Client: The target is the HTH-type transcriptional regulator MgrA: MSNSTGIPPSKLHLGLLIHLSNQFKDQLITQYFSPMGITGAQFKVLISIFKGFNSPVEVSKNLVMDTGAMSRMLERMVKRDLIVRNVNPEDKRQVILALTEKGQELCEAFQNDALASIIGTLTERLTPEESKQLNELLIKMLPDEITERHL

The starting minibinder is: SPQARLMRRLLRAVRRSGGSSADIRRLRRLAKRVDDNDDSDEADDAIVQAYELLAFVRFFGPPPP

Consultant: Every structure and binding outcome here is computed rather than measured.

Client: My colleague thinks Gln3Asn weakens binding. Is that so?

Consultant: No, predicted binding is comparable. Neither version of this first-helix residue gives the binder a reliable placement on the target, so the starting design remains the incumbent.

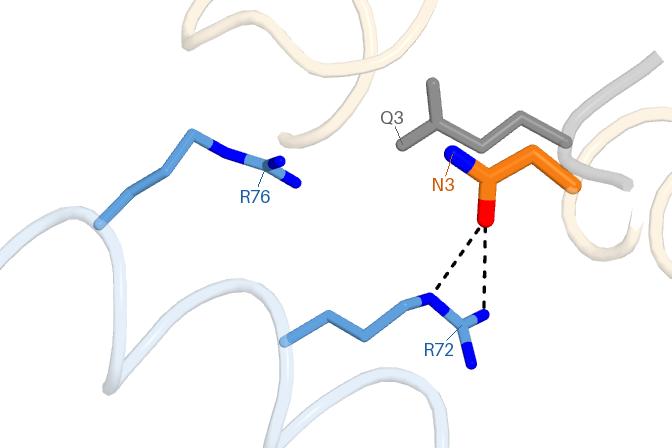
Gln3Asn near target Arg72 and Arg76, with the old side chain gray, the new one orange and target residues blue. These views use one predicted model apiece and draw its polar contacts as dashes; a bond that most other predictions lack is treated as absent in the text.

Client: Does combining Gln3Asn, Asp38Pro and Pro63Thr impair binding?

Consultant: No, predicted binding improves greatly, making this the incumbent. The binder now adopts a defined position, with Asn3 hydrogen-bonding to target Arg72. Pro38 and Thr63 lie in loops without lasting target contacts. Since Asn3 alone did not help, at least one loop mutation seems necessary, perhaps by shaping the binder.

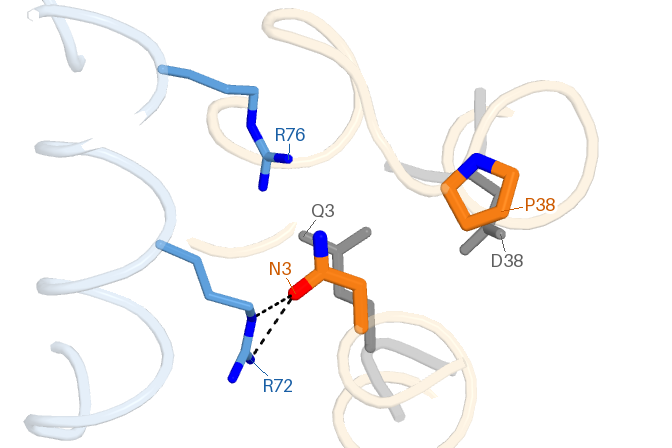
Gln3Asn and Asp38Pro, with target Arg72 and Arg76.

Client: Is a variant with Pro2Tyr, Asp44Ser and Tyr51Phe tighter or looser than the incumbent?

Consultant: Much looser, as modelled. In the third helix, Ser44 loses aspartate's salt bridge to target Arg76, and Phe51 lacks the hydroxyl that bonded to target Asp66. Tyr2 bonds to Asp66 instead, but Asn3 lets go of Arg72. These polar losses may outweigh the gains, which include a bridge from binder Asp41 to Arg76.

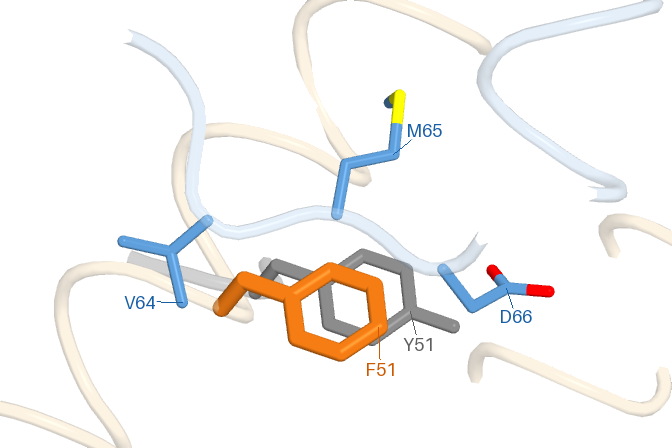
Tyr51Phe beside target Val64, Met65 and Asp66.

Client: What do you predict for Asn3Gln, Val48Ala and Tyr51Phe?

Consultant: Complex formation is predicted to be disfavoured. The longer Gln3 only grazes target Arg72, Ala48 gives up valine's packing against target Ala41, Leu63 and Met65, and Phe51 again cannot bond to Asp66. Any of these could contribute.

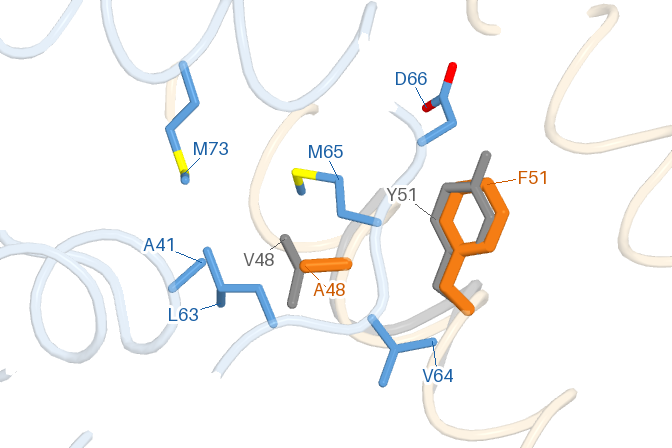
Tyr51Phe and Val48Ala, with target Ala41, Leu63, Val64, Met65, Asp66 and Met73.

Client: My colleague expects poorer binding from Ser40Asp, Asp44Pro and Tyr51Asn. Do you agree?

Consultant: Yes, the prediction agrees. Asp40, like serine, hardly reaches target Arg76. Pro44 loses the salt bridge there and may strain its helix. Asn51 bonds to the target's Val64 backbone but leaves Met65 and Asp66. New polar contacts elsewhere apparently fail to compensate.

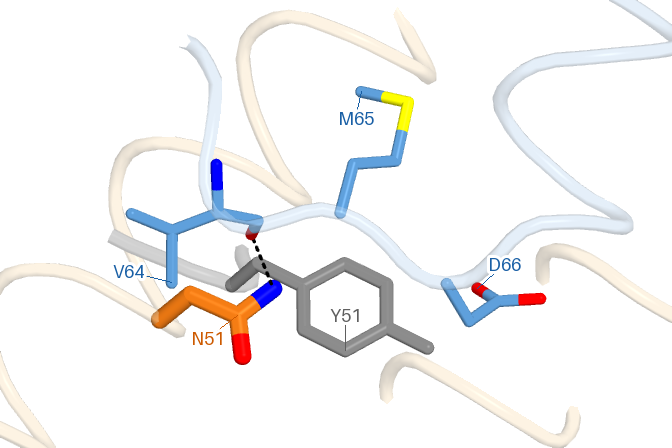
Tyr51Asn with target Val64, Met65 and Asp66.

Client: Does Asp39Glu impair binding?

Consultant: No, it improves predicted binding and is carried forward. Both acids form a salt bridge from this loop to target Arg76. Glutamate's extra methylene may ease the geometry, though the contacts do not show why it wins.

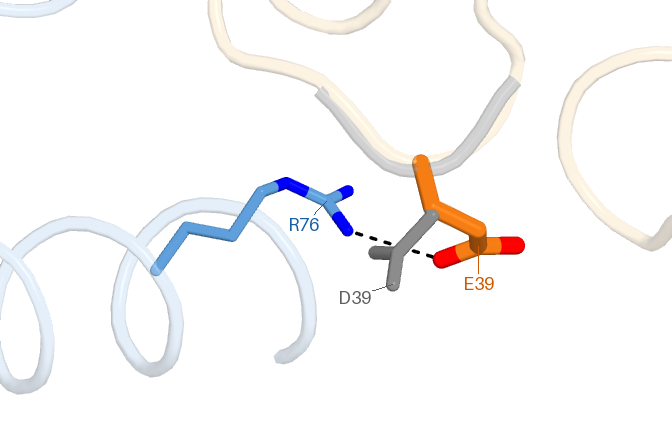
Asp39Glu beside target Arg76.

Client: Tighter or looser with Asn3Asp, Tyr51Phe and Glu52Leu?

Consultant: Far looser in the prediction, with no dependable placement. In the incumbent, Asn3 bonds to target Arg72, Tyr51 to Asp66, and Glu52 pairs with Lys44. Leucine cannot replace that charge, but the mutations cannot be judged separately.

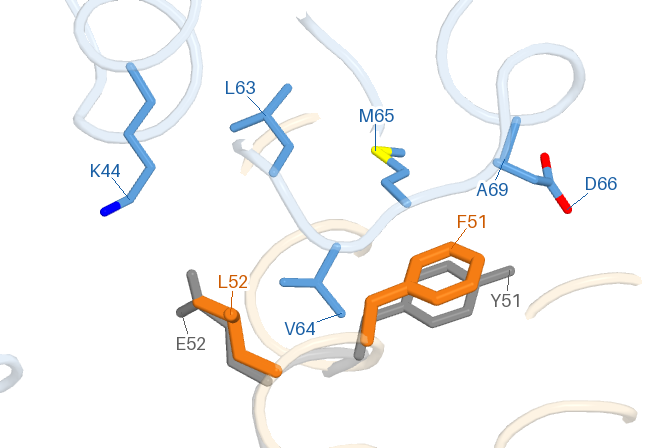
Tyr51Phe and Glu52Leu, with target Lys44, Leu63, Val64, Met65, Asp66 and Ala69.

Client: Predict the effect of Met7Ile, Val48Ala and Tyr51Gly.

Consultant: Complex formation is predicted to be favoured, and all are kept. Position 7 has no stable target contact either way. Ala48 retains only the packing on target Met65, while Gly51 abandons tyrosine's bonds to Asp66 and just brushes Val64. Meanwhile, binder Pro2, Leu6 and Glu52 settle against target Arg72, Asp66 and Val64, respectively. Removing bulk may let the helices seat differently, and Tyr51's hydrogen bonds prove dispensable in this setting.

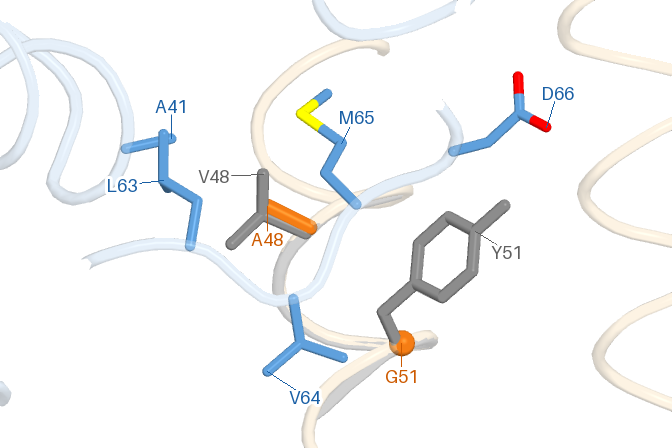
Val48Ala and Tyr51Gly, with target Ala41, Leu63, Val64, Met65 and Asp66.

Client: Is my colleague right that Asn3Asp, Leu6Val and Glu39Asp bind more poorly?

Consultant: Yes, far more poorly by prediction. Val6 still touches target Asp66, Asp3 turns the Arg72 hydrogen bond into a salt bridge, and Asp39 bridges to Arg76, which Glu39 only skims in this incumbent. However, binder Pro2 and Glu52 lose their packing. Added charge pairs may be poor compensation for a looser fit.

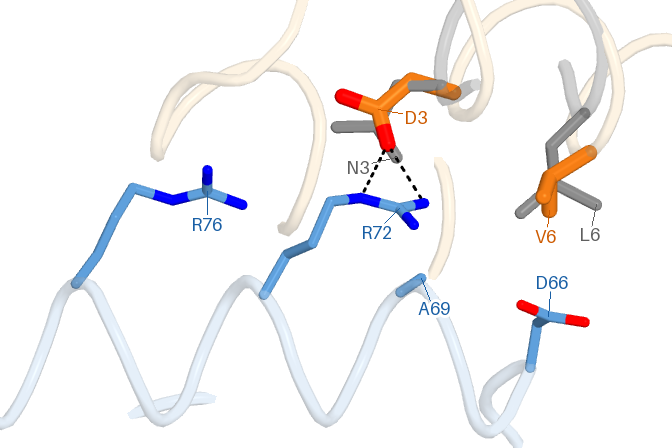
Leu6Val and Asn3Asp, with target Asp66, Ala69, Arg72 and Arg76.

Client: Do Asp41Ser, Ala48Leu and Glu52Arg impair binding?

Consultant: Yes, predicted binding falls sharply and the placement becomes uncertain. Asp41 had engaged target Gln42 and Arg80, and serine lacks its charge. Leu48 may crowd target Met65, where alanine fitted, and Arg52 puts a positive charge where glutamate paired with target Lys44.

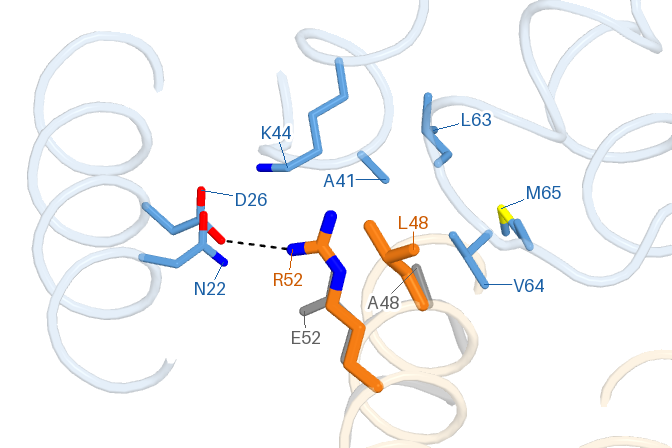
Ala48Leu and Glu52Arg, with target Asn22, Asp26, Ala41, Lys44, Leu63, Val64 and Met65.

Client: Are Leu6Glu, Asp41Phe, Ile47Arg and Phe60Trp together tighter or looser?

Consultant: Much looser, computationally, with no trustworthy arrangement. Glu6 brings an acid toward target Asp66, Phe41 cannot pair with Arg80, and Arg47 replaces hydrophobic packing on Met65 with a charge. Trp60 enlarges a ring that rested against target His13, Gly15, Leu16 and His19. Each is a plausible cause.

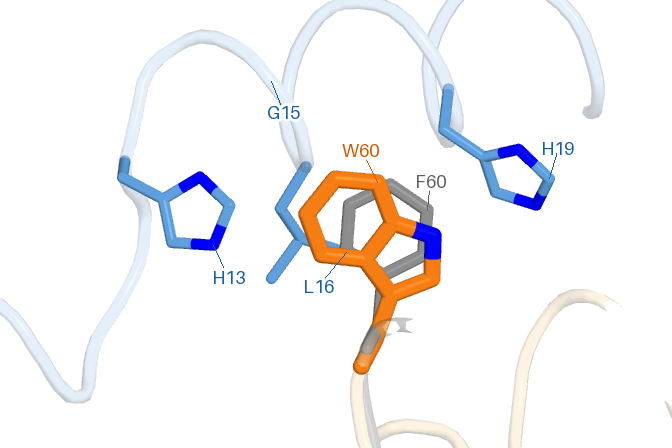
Phe60Trp laid onto the earlier design's pose, with target His13, Gly15, Leu16 and His19.

Client: What is the forecast for Leu27Met?

Consultant: It is predicted to leave complex formation essentially unaffected, so the incumbent stays. Neither hydrophobic side chain at this second-helix position keeps contact with the target.

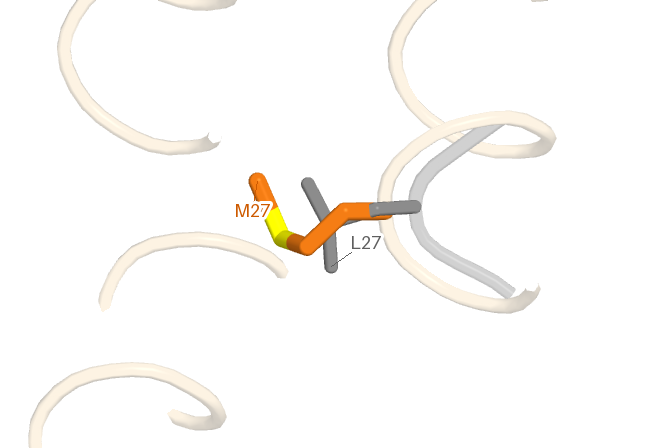
Leu27Met, with no target residue close enough to draw.

Client: My colleague suspects Asn3Asp, Arg5Ala and Glu39Asp weaken binding. Your opinion?

Consultant: They do, markedly, in the model. Position 5 stays off the interface. Asp3 and Asp39 again bridge to target Arg72 and Arg76, yet binder Pro2, Asp41 and Asp45 lose contacts with target Arg72, Gln42 and Ala41, respectively. The recurrence casts suspicion on this aspartate pair, without singling out either.

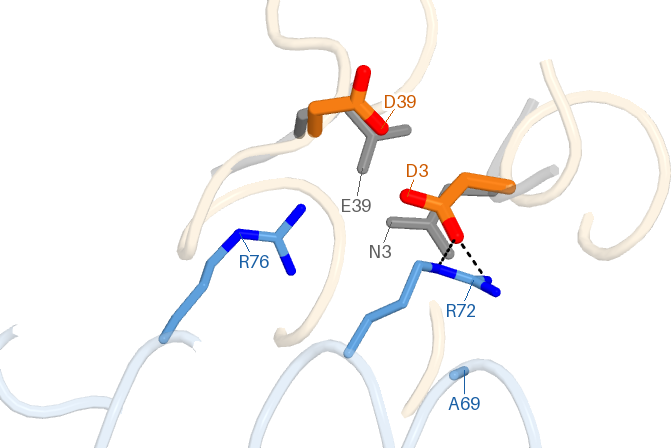
Asn3Asp and Glu39Asp, with target Ala69, Arg72 and Arg76.

Client: Is binding impaired by Ala4Gln, Arg5Pro, Leu27Met and Pro65Asp?

Consultant: No, it is predicted to strengthen, giving a new incumbent. None of these positions holds a target contact before or after, so contacts do not explain the gain. Leu27Met was neutral alone, which suggests the mutations near the chain ends matter, perhaps through conformation or overall charge.

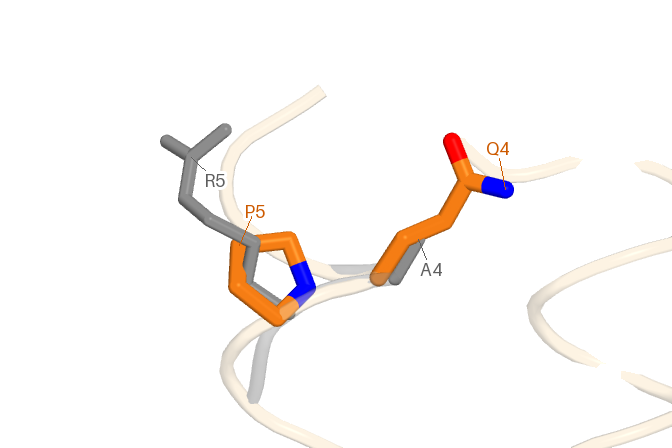
Ala4Gln and Arg5Pro, with no target residue close enough to draw.

Client: Tighter or looser for Asn3Asp, Leu6Arg, Glu52Met and Phe60Tyr?

Consultant: Far looser, as computed, and the binder has no settled position. Asn3 had bonded to target Arg72 and Leu6 had lain against Asp66, where arginine might have seemed a good partner. Met52 cannot pair with target Lys44, and Tyr60 adds a hydroxyl that may not fit the patch around target Leu16.

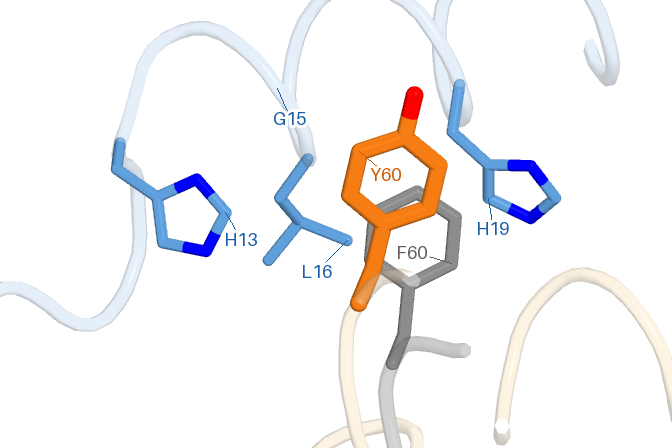
Phe60Tyr with target His13, Gly15, Leu16 and His19.

Client: Predict what Ala55Gln does.

Consultant: Predicted complex formation is about the same, and the incumbent stands. Glutamine packs against target Val64, which alanine scarcely reaches, but the added contact brings no evident benefit.

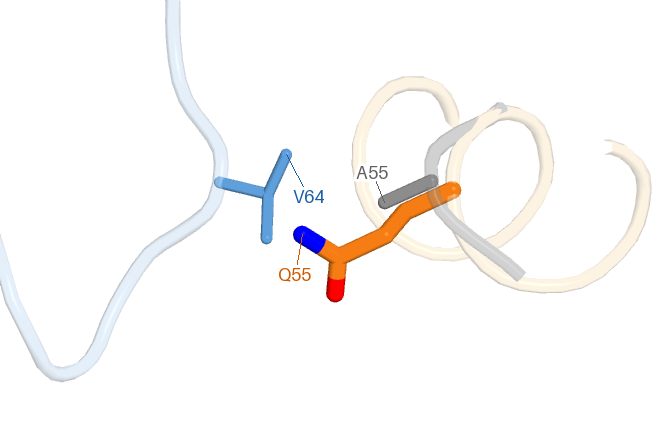
Ala55Gln beside target Val64.

Client: My colleague thinks Ser40Asp, Asp44Met, Asp45Asn and Phe56Val bind worse. True?

Consultant: Yes, far worse in the prediction, with no reliable docking. Ser40 was only marginally near target Arg76, but Met44 removes a salt bridge to it. Asn45 neutralises an acid that touched target Thr39 and bonded to the Ala41 backbone. Val56 probably cannot cover target Leu16 and His19 as phenylalanine did.

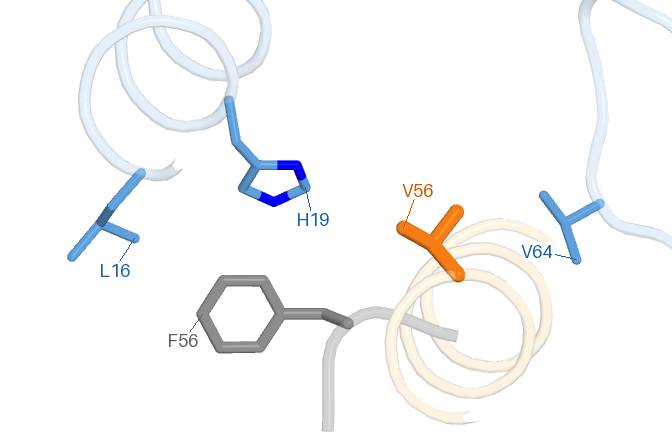
Phe56Val laid onto the earlier design's pose, with target Leu16, His19 and Val64.

Client: Do Asp45Asn, Gly51Pro and Phe56Tyr impair binding?

Consultant: Yes, severely by prediction, and the placement is again uncertain. Asn45 may accept the target Ala41 backbone's hydrogen bond less well than aspartate. Pro51 could kink the helix where glycine skimmed target Val64, and Tyr56 adds polarity against Leu16 and His19. Their separate effects are unknown.

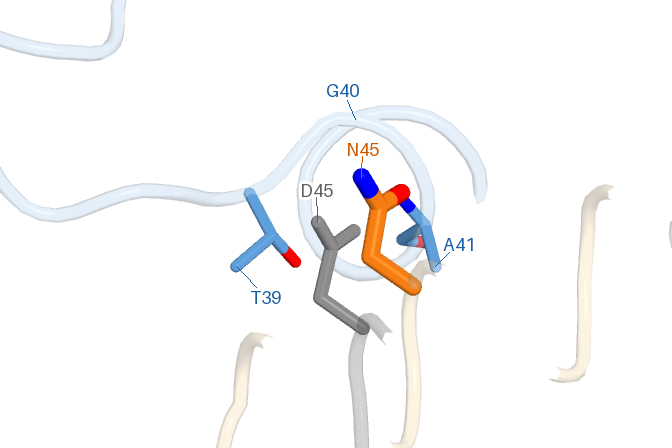
Asp45Asn with target Thr39, Gly40 and Ala41.

Client: Which design is best overall?

Consultant: The incumbent from the round introducing Ala4Gln, Arg5Pro, Leu27Met and Pro65Asp. It has a confidently modelled interface and is predicted to bind far better than the start: SPNQPLIRRLLRAVRRSGGSSADIRRMRRLAKRVDDNPESDEADDAIAQAGELLAFVRFFGPTPD

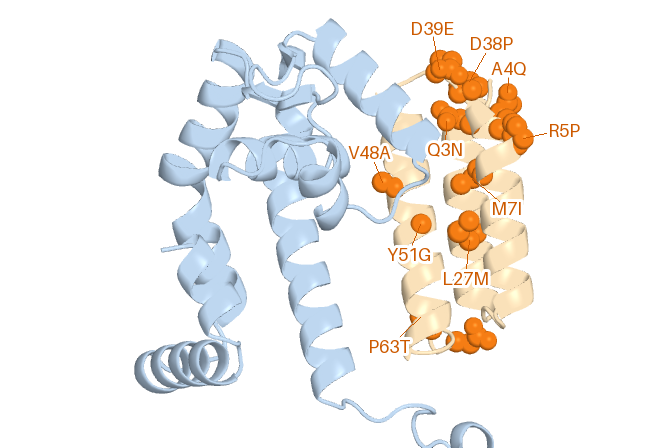
The final complex, with the target pale blue, the binder pale orange and side chains differing from the start as orange spheres.

Client: What does this target want from a binder?

Consultant: The predictions favour acids facing its basic residues: binder Glu39 and Asp44 at target Arg76, Asp41 at Arg80, and Glu52 at Lys44, with Asp45 bonding to the target's Ala41 backbone. They favour hydrophobic packing from binder Ile47 and Ala48 on target Met65, and from Phe56 and Phe60 around target Leu16 and His19. A tiny Gly51 works alongside Ala48. At the binder's N-terminus, Pro2 and neutral Asn3 meet target Arg72, while Leu6 rests on Asp66.

They disfavour combinations that strip the third helix's acids, put proline within it, replace either contacting phenylalanine, or place aspartate at position 3. Most of this evidence comes from grouped mutations, so individual preferences remain inferences. An extra salt bridge or contact does not guarantee better predicted binding, and residues away from the target can still matter.